Q: The target is a carboxypeptidase regulatory-like domain-containing protein from Hyphomicrobiales: MSDERILHHGRVTDRHGAGVGNALVYVVQGTASTPEIAVKCDAAGHFRLALPPGHFRIEARSMAGAIGATEFEASRDDERIAIILDE

The starting binder is an antibody Fv, numbered sequentially along each chain: VH: QVQLQQSGPRLVRPSQTLSLTCAISGDSVSNEKSYWSWIRQSPSRGLEWLGRTSYGRFRRNKYAVSVESRITVNPDTSRNQFTLQLNSVTPEDTALYYCARSYGRVAIRGYFDYWGQGTLVTVSS VL: QSALTQPASVSGSPGQSITISCTGTSSDGVMFQFLHWYQQHPDKAPKVLLYEVNKRPSGVSSRFSGSKSGNTASLTISGLQAEDQADYHCQSVLFDYRLVFGGGTKLTVL

Backbone model:
């Protein structure tokens, strides 16, 4: 249907731009249904997330407990998701 | 102050359906920030989360893999309660059953802050 | 078999410190950032003791503290008291949003 999910690449960084390894990333809220699954970033903070077209609030949590979130407009194009953690 | 009051039979025969009810006061079963779970406890297996229901346009019930073919958890907004149905029970389903609430906008962040009083259910011929 | 493993029992004397472990594996998909601890006295429902590893709800004594390292979370009880004799359970969430409890630990105060 028109709600085909597209794999979006993203990165979790701290406030200084350094990648945050092993952070968890998950959808909190959105305008379309998403799989109930969290993903783990690699050591450099990169992740992939399959999203249908829509608007989503996406949250990340570091191993140490720091939290960040972003509002992301998912489209049919592979756009990058950037999440910056609070200290 | 949220309170959870359980009701249901304490003896069920093998192959029958175990049905329990959890009545809620101080919150609503349709509160979008609340998740409503059933948890059971036995001496041999400790605490086991069985499943949950929640209210929300894209939210779905979630069940433990061990029981997912036999379990249903249903909200009842008119009576402000939720129910457990566990089909085809065996003596291994004998346990103390709890209902419990967790609170948050996403299922993974909440802890169980309110629990029912517990219902000891025996499955025996 | 639970994805979280706890020792079956731990003991200590009044005034001492004890630690209860809760261990998973990376292949089990446990998200330790969302690990909670519950205290359960006989014939009572569990009561949350710590949430998100080391956070204390209002009314929980500072004698209870939590930490994690790798695939292990730890509950530490300092200044052990007779009323600490209870069962202790860890609970977390898997990547697919299913919940999991540890097997439980009986703490005996000698």
């Amino acid at each position: 249907m028109s709600d085909e999910r597209i794999l979006h690449h993203g990165r979790v960084t701290d406030r200084h731009g350094a990648g945050v390894g092993n952070a968890l990333v998950y959808v909190v809220q959105g305008t379309a249904s998403t799989p109930e699954i969290a993903v783990k970033c690699d050591a450099a903070g990169h992740f992939r997330l399959a999203l249908p077209p829509g608007h989503f609030r996406i949250e990340a949590r570091s191993m140490a407990g720091a939290i960040g979130a972003t509002e992301f407009e998912a489209s049919r194009d592979d756009e990058r998701i950037a999440i910056i953690l609070d200290e | 102050q949220v309170q959870l009051q359980q009701s249901g039979p304490r003896l069920v025969r093998p192959s029958q359906t175990l049905s329990l009810t959890c009545a809620i006061s101080g919150d609503s079963v349709s509160n979008e920030k609340s998740y409503w779970s059933w948890i059971r406890q036995s001496p041999s297996r400790g605490l086991e989360w069985l499943g949950r229901t929640s209210y929300g346009r894209f939210r779905r019930n979630k069940y433990a893999v061990s029981v997912e073919s036999r379990i249903t958890v249903n909200p009842d907004t008119s009576r402000n309660q939720f129910t457990l149905q566990l089909n085809s029970v065996t003596p291994e389903d004998t346990a103390l059953y709890y209902c419990a609430r967790s609170y948050g906008r996403v299922a993974i962040r909440g802890y169980f802050d309110y629990w029912g009083q517990g219902t000891l259910v025996t499955v025996s011929s | 078999q639970s994805a979280l493993t706890q020792p079956a029992s731990v003991s200590g004397s009044p005034g001492q410190s004890i630690t209860i472990s809760c261990t998973g594996t990376s292949s089990d998909g446990v998200m330790f950032q969302f690990l909670h601890w519950y205290q359960q006295h006989p014939d009572k429902a569990p009561k949350v003791l710590l949430y998100e590893v080391n956070k204390r709800p209002s009314g929980v004594s500072s004698r209870f503290s939590g930490s994690k390292s790798g695939n292990t979370a730890s509950l530490t009880i300092s200044g052990l008291q007779a009323e600490d004799q209870a069962d202790y359970h860890c609970q977390s969430v898997l990547f697919d949003y299913r919940l999991v409890f540890g097997g439980g630990t009986k703490l005996t105060v000698l």

Where does it sit?

A: Against target strands bearing Leu24, Tyr26, Glu59 and Arg61, and the loop from Thr31 to Ala38. All structures and binding effects here are computed, not measured.

Q: Light-chain Gln33 lies against the target's Leu24, Arg61, Ser62 and Met63, hydrogen-bonding to Ser62's backbone. Is binding lost with Q33W?

A: Yes, predicted binding declines. The pose shifts, tryptophan touches only Arg61, and light-chain Glu52 loses its salt bridge to that arginine. The ring is probably too bulky. The start remains the working design.

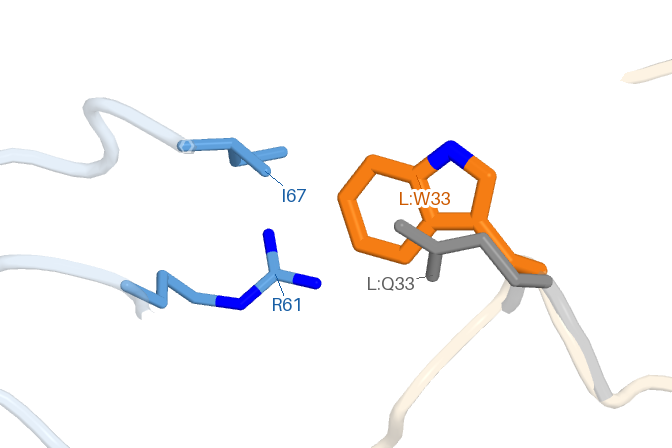
Light-chain Q33W by target Arg61 and Ile67, with the old binder overlaid on the new pose, old side chain gray, new orange and target blue. Dashes in these pictures mark polar contacts in a single prediction; the text counts only contacts that most of the models share.

Q: Heavy-chain Arg52 grazes target Glu36, and heavy-chain Ile108 rests on target Tyr26. What happens with R52Y plus I108W?

A: Predicted binding gets much weaker. No reliable pose emerges, so neither edit can be singled out.

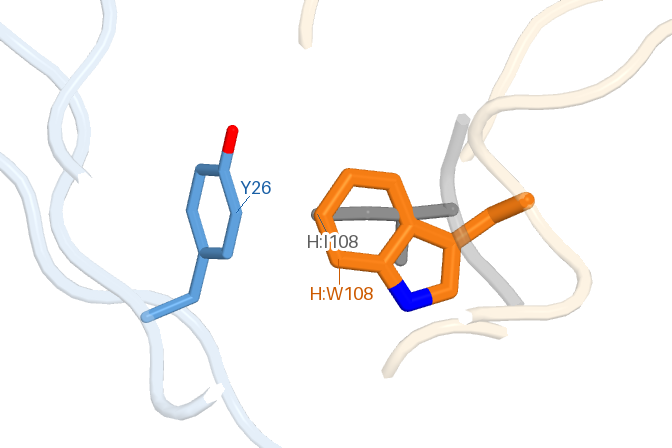
Heavy-chain I108W by target Tyr26, overlaid on the earlier pose.

Q: Heavy-chain Arg57 has no stable contact. Light-chain Phe95 touches target Leu24, Ala38 and Lys40, with a backbone hydrogen bond to Ala38. Is R57F with F95L a gain or a loss?

A: A predicted gain, and both enter the working design. Phe57, in CDR-H2, meets target Val27, Gln29 and Gly30, while heavy-chain Phe58 moves to target Thr34 and Glu36. Leu95 keeps only Ala38, backbone bond included. The new aromatic packing may help, but neither edit is isolated.

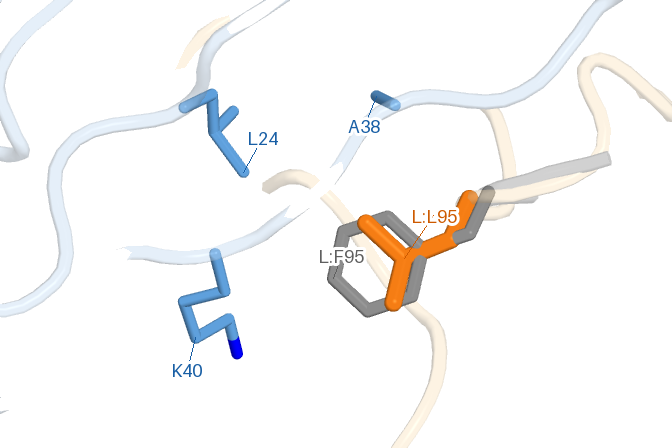
Light-chain F95L by target Leu24, Ala38 and Lys40.

Q: Light-chain Tyr97, in CDR-L3, lies along target Glu36, Ile37 and Ala38. Does Y97K help, hurt or do neither?

A: It hurts predicted binding badly, leaving no trustworthy pose. A flexible, charged lysine probably cannot replace the ring's broad surface against this loop.

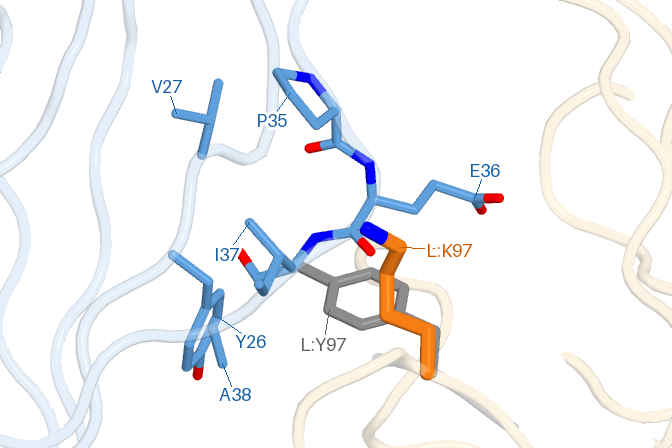
Light-chain Y97K by target Glu36, Ile37 and Ala38, overlaid on the earlier pose.

Q: Heavy-chain Arg105, in CDR-H3, just brushes target Gln29. Is binding lost with R105N?

A: No, predicted binding is about preserved. Asparagine grazes target Val28, suggesting a peripheral position in this design. The working design keeps arginine.

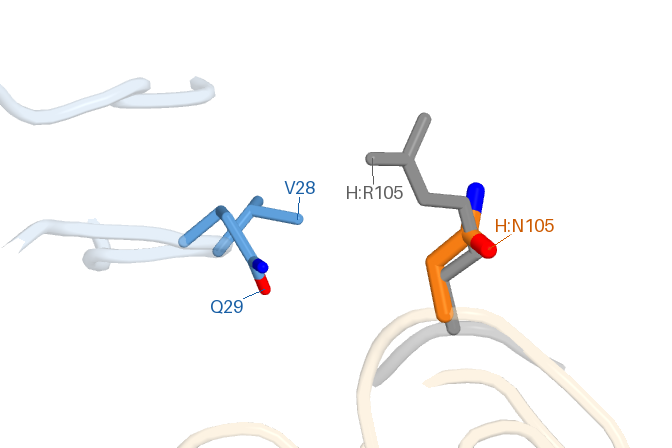
Heavy-chain R105N by target Val28 and Gln29.

Q: Light-chain Met31 touches target Leu24 and Ala38, and light-chain Leu95 also holds Ala38. What happens with M31R plus L95H?

A: Modelled binding gets far weaker, with no dependable pose. Polar side chains may suit this nonpolar patch poorly, though either edit could be responsible.

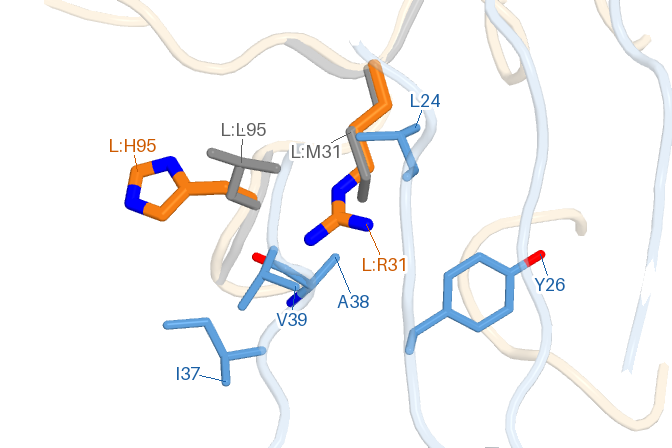
Light-chain M31R and L95H by target Leu24, Tyr26 and Ala38, overlaid on the earlier pose.

Q: Heavy-chain Phe57 covers target Val27, Gln29 and Gly30, and its neighbour Phe58 covers target Thr34 and Glu36. Is F57P with F58G a gain or a loss?

A: A predicted loss. Proline only skims target Gly30, and glycine skims target Ser33 and Thr34. Removing both rings probably costs too much packing.

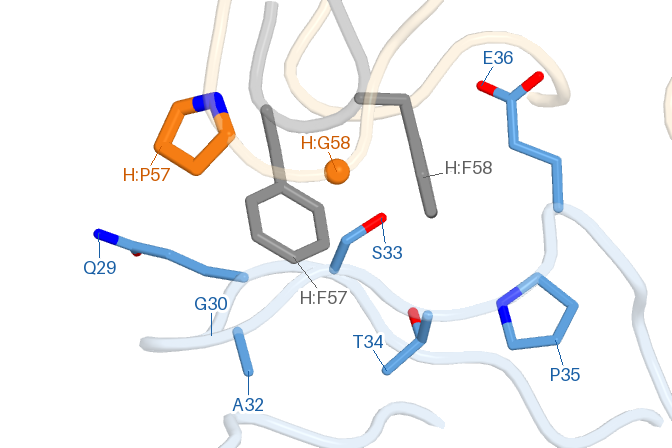
Heavy-chain F57P and F58G by target Gly30, Ser33 and Thr34.

Q: How does heavy-chain F58H rate alone, replacing that ring on target Thr34 and Glu36?

A: Roughly neutral in the prediction, and it is not kept. Histidine still meets Glu36 and hydrogen-bonds to Thr34 and the target backbone at Thr34 and Pro35. Polar bonds may offset lost packing.

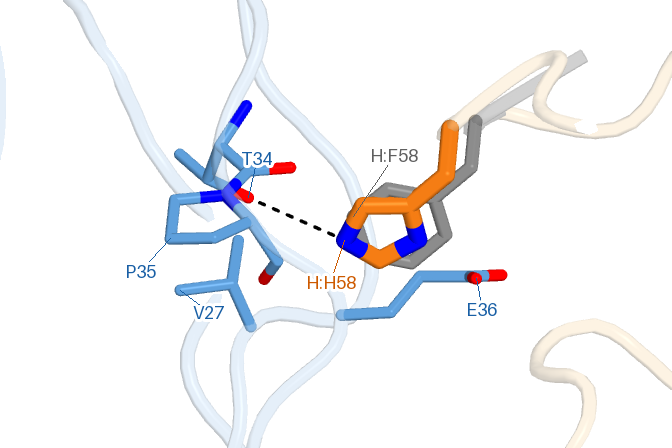
Heavy-chain F58H by target Thr34, Pro35 and Glu36.

Q: Heavy-chain Arg105 grazes target Gln29, and light-chain Asp96 grazes target Glu36. Is binding lost with R105H plus D96R?

A: Yes, computed binding declines. His105 brushes target Val28 and Arg96 rests on target Ile37, but heavy-chain Phe58 and light-chain Gln33 lose packing against target Thr34 and Ser62, respectively. Those losses may outweigh the new contact.

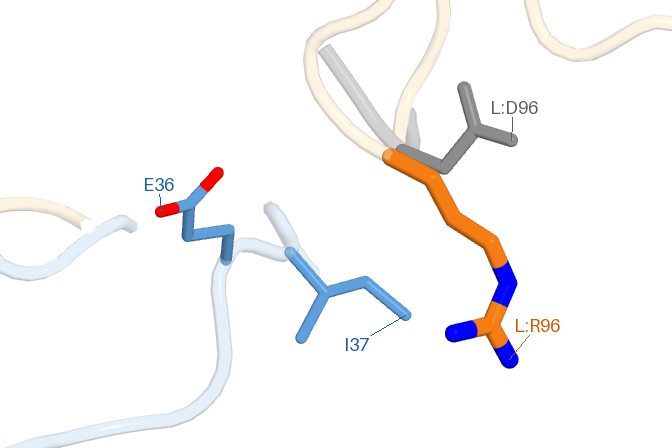
Light-chain D96R by target Glu36 and Ile37.

Q: Heavy-chain Phe57 meets target Val27, Gln29 and Gly30, while light-chain Phe34 spans target Leu24, Tyr26 and Arg61. What happens with F57R plus F34L?

A: Predicted binding gets weaker. Arg57 finds no steady partner, heavy-chain Phe58 returns to its starting contacts, and Leu34 reaches only Arg61. Lost packing at either position could explain it.

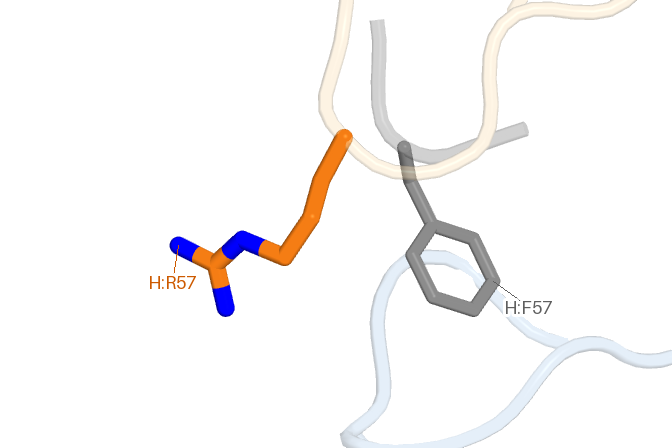
Heavy-chain F57R, with the old binder overlaid on the new pose and no target residue close enough to draw.

Q: Take that same Phe57, and light-chain Gln33 against target Leu24 and Arg61 through Met63. Is F57H with Q33H a gain or a loss?

A: A large predicted loss. His57 only grazes target Gln29 and Gly30, and heavy-chain Phe58 loses its packing. His33 hydrogen-bonds to the target backbone at Ser62 and Met63 but packs against Arg61 alone. The bonds apparently cannot repay the packing lost across both chains.

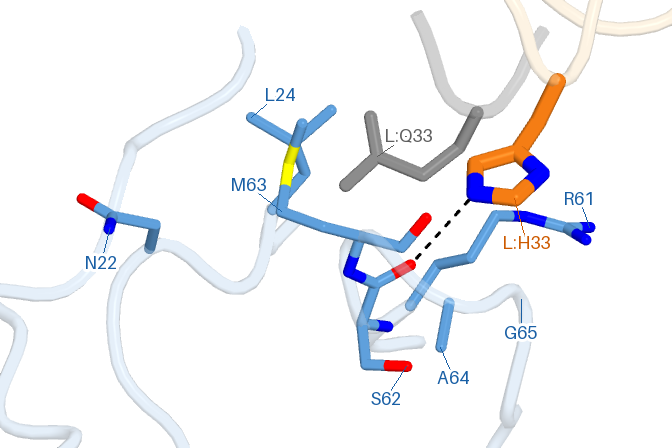
Light-chain Q33H by target Leu24, Arg61, Ser62 and Met63.

Q: In the working design, heavy-chain Arg52 forms a salt bridge with target Glu36. Does R52H help, hurt or do neither?

A: It hurts predicted binding. Histidine, shorter and mostly uncharged, makes no lasting contact. Heavy-chain Lys62 pairs with Glu36 instead, seemingly an inadequate substitute.

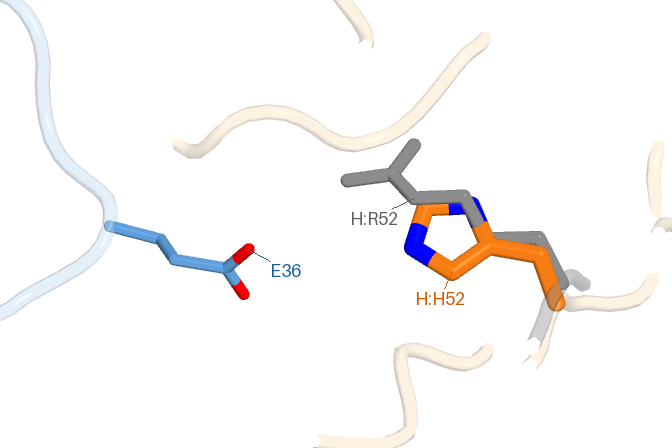
Heavy-chain R52H by target Glu36.

Q: Heavy-chain Ser54, in CDR-H2, has no steady target contact. Is binding lost with S54Y?

A: No, predicted binding is gained, and Tyr54 joins the working design. It has no steady contact either, but heavy-chain Arg105 settles on target Val28. Heavy-chain Phe58 moves to target Ala32 and Ser33, and its neighbour Phe57 leaves target Gly30. The effect may be indirect, through loop shape.

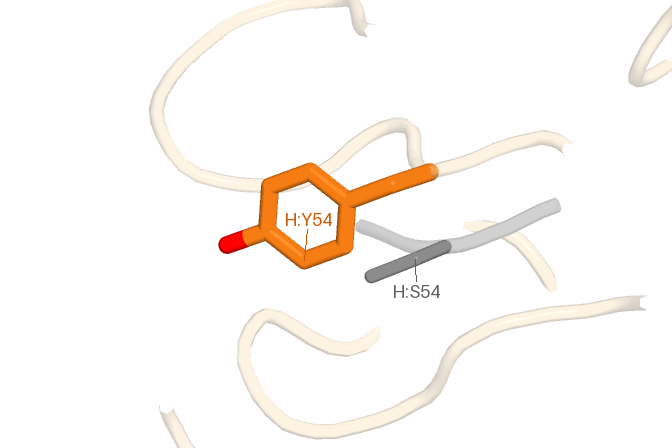
Heavy-chain S54Y, with no target residue close enough to draw.

Q: Nearby heavy-chain Gly56 also lacks a stable contact. What happens with G56S?

A: Modelled binding gets weaker. Serine finds no partner, and although heavy-chain Phe58 adds target Thr31, heavy-chain Arg105 loses target Val28. The loop may need glycine's backbone freedom.

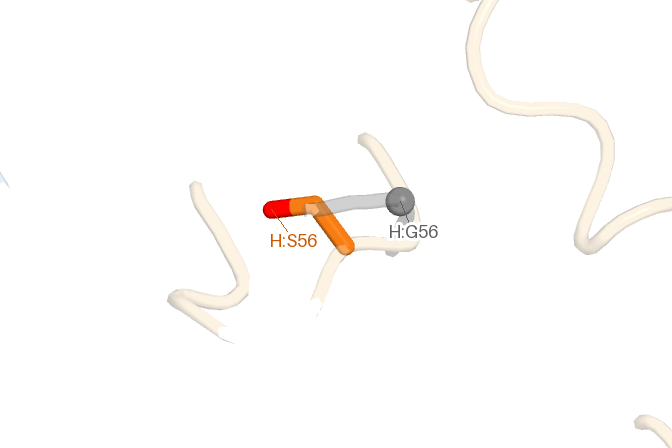
Heavy-chain G56S, with no target residue close enough to draw.

Q: Heavy-chain Ile108 and light-chain Phe34 share target Tyr26, and Phe34 also touches target Leu24 and Arg61. Is I108L with F34L a gain or a loss?

A: A predicted loss. Leu108 keeps Tyr26, Leu34 keeps only Arg61, and light-chain Gln33 loses its hydrogen bond to target Ser62. The contacts point toward F34L without isolating it.

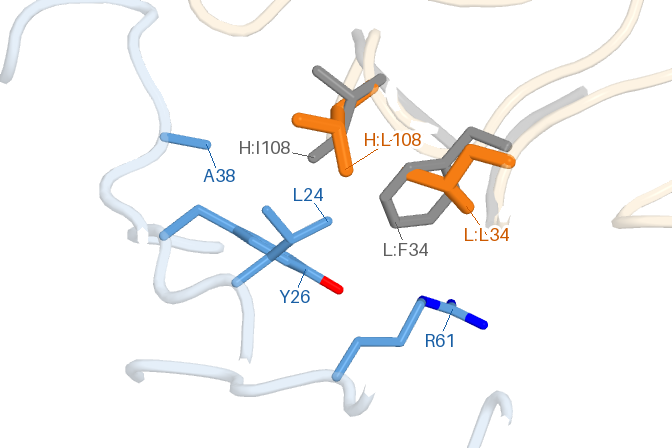
Light-chain F34L and heavy-chain I108L by target Leu24, Tyr26 and Arg61.

Q: Light-chain Gln33 still packs around target Ser62 and bonds to its backbone. How does Q33E rate?

A: It hurts predicted binding. Glutamate keeps target Leu24, Arg61 and Met63 but loses Ser62, plausibly because it lacks the amide's hydrogen-bond donor. A new salt bridge from heavy-chain Arg60 to target Glu36 apparently does not compensate.

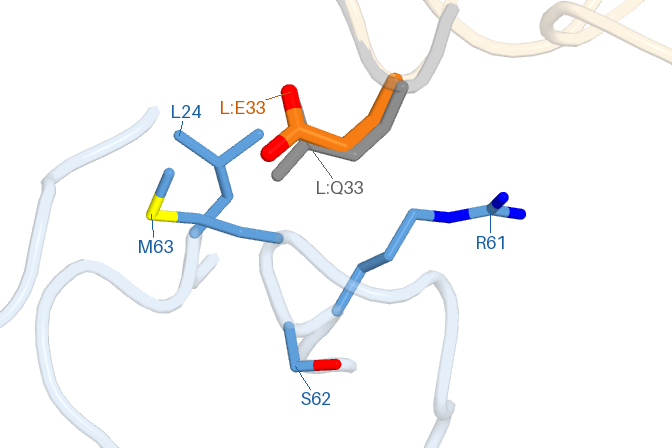
Light-chain Q33E by target Leu24, Arg61, Ser62 and Met63.

Q: Heavy-chain Val106, in CDR-H3, lightly touches target Tyr26 and Val27. Is binding lost with V106T?

A: Yes, predicted binding declines sharply. Threonine rests on target Val28, and heavy-chain Arg60 gains a hydrogen bond to target Ser33. These contacts do not explain the drop.

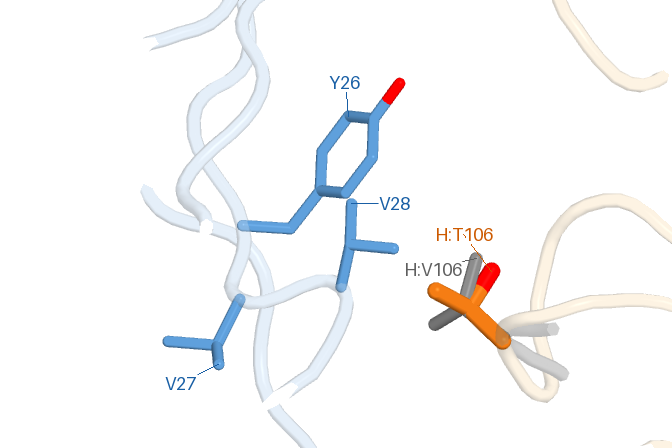
Heavy-chain V106T by target Tyr26, Val27 and Val28.

Q: What happens with light-chain F34L alone, replacing the ring across target Leu24, Tyr26 and Arg61?

A: Computed binding gets weaker. Leucine again retains only Arg61, suggesting that the ring's reach to Leu24 and Tyr26 matters in itself.

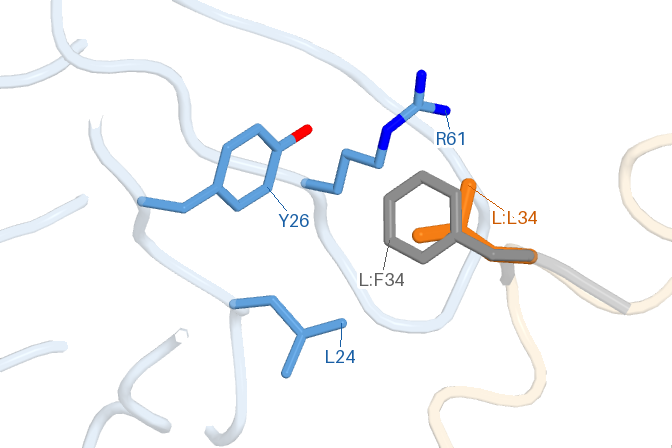
Light-chain F34L by target Leu24, Tyr26 and Arg61.

Q: Which design is best overall?

A: The one carrying heavy-chain S54Y and R57F with light-chain F95L: VH: QVQLQQSGPRLVRPSQTLSLTCAISGDSVSNEKSYWSWIRQSPSRGLEWLGRTYYGFFRRNKYAVSVESRITVNPDTSRNQFTLQLNSVTPEDTALYYCARSYGRVAIRGYFDYWGQGTLVTVSS VL: QSALTQPASVSGSPGQSITISCTGTSSDGVMFQFLHWYQQHPDKAPKVLLYEVNKRPSGVSSRFSGSKSGNTASLTISGLQAEDQADYHCQSVLLDYRLVFGGGTKLTVL

It is predicted to bind better than the start, with moderate confidence in its interface.

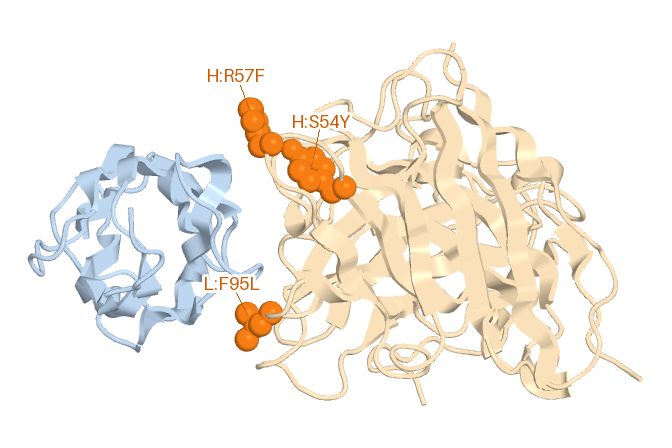
The final complex, target pale blue and binder pale orange, with heavy-chain S54Y and R57F and light-chain F95L as orange spheres.

Q: What does this target want from a binder?

A: On the light chain, the predictions favor aromatic Phe34 across target Leu24 and Tyr26, aromatic Tyr97 along target Glu36 to Ala38, and Gln33's neutral amide at target Ser62. Nonpolar Met31 and Leu95 flank target Ala38, and acidic Glu52 pairs with target Arg61.

On the heavy chain, they favor positive Arg52 opposite target Glu36, and a CDR-H2 carrying Tyr54, Gly56 and Phe57, though Phe57's gain appears only alongside light-chain F95L. Position 58 accepts phenylalanine or histidine before Tyr54 is added. Nonpolar Ile108 covers target Tyr26, and Arg109 pairs with target Glu59.

They disfavor trading the light-chain rings at 34 and 97 for leucine and lysine, respectively, adding bulk or charge at light-chain Gln33, and making heavy-chain Val106 polar, however little it seems to touch.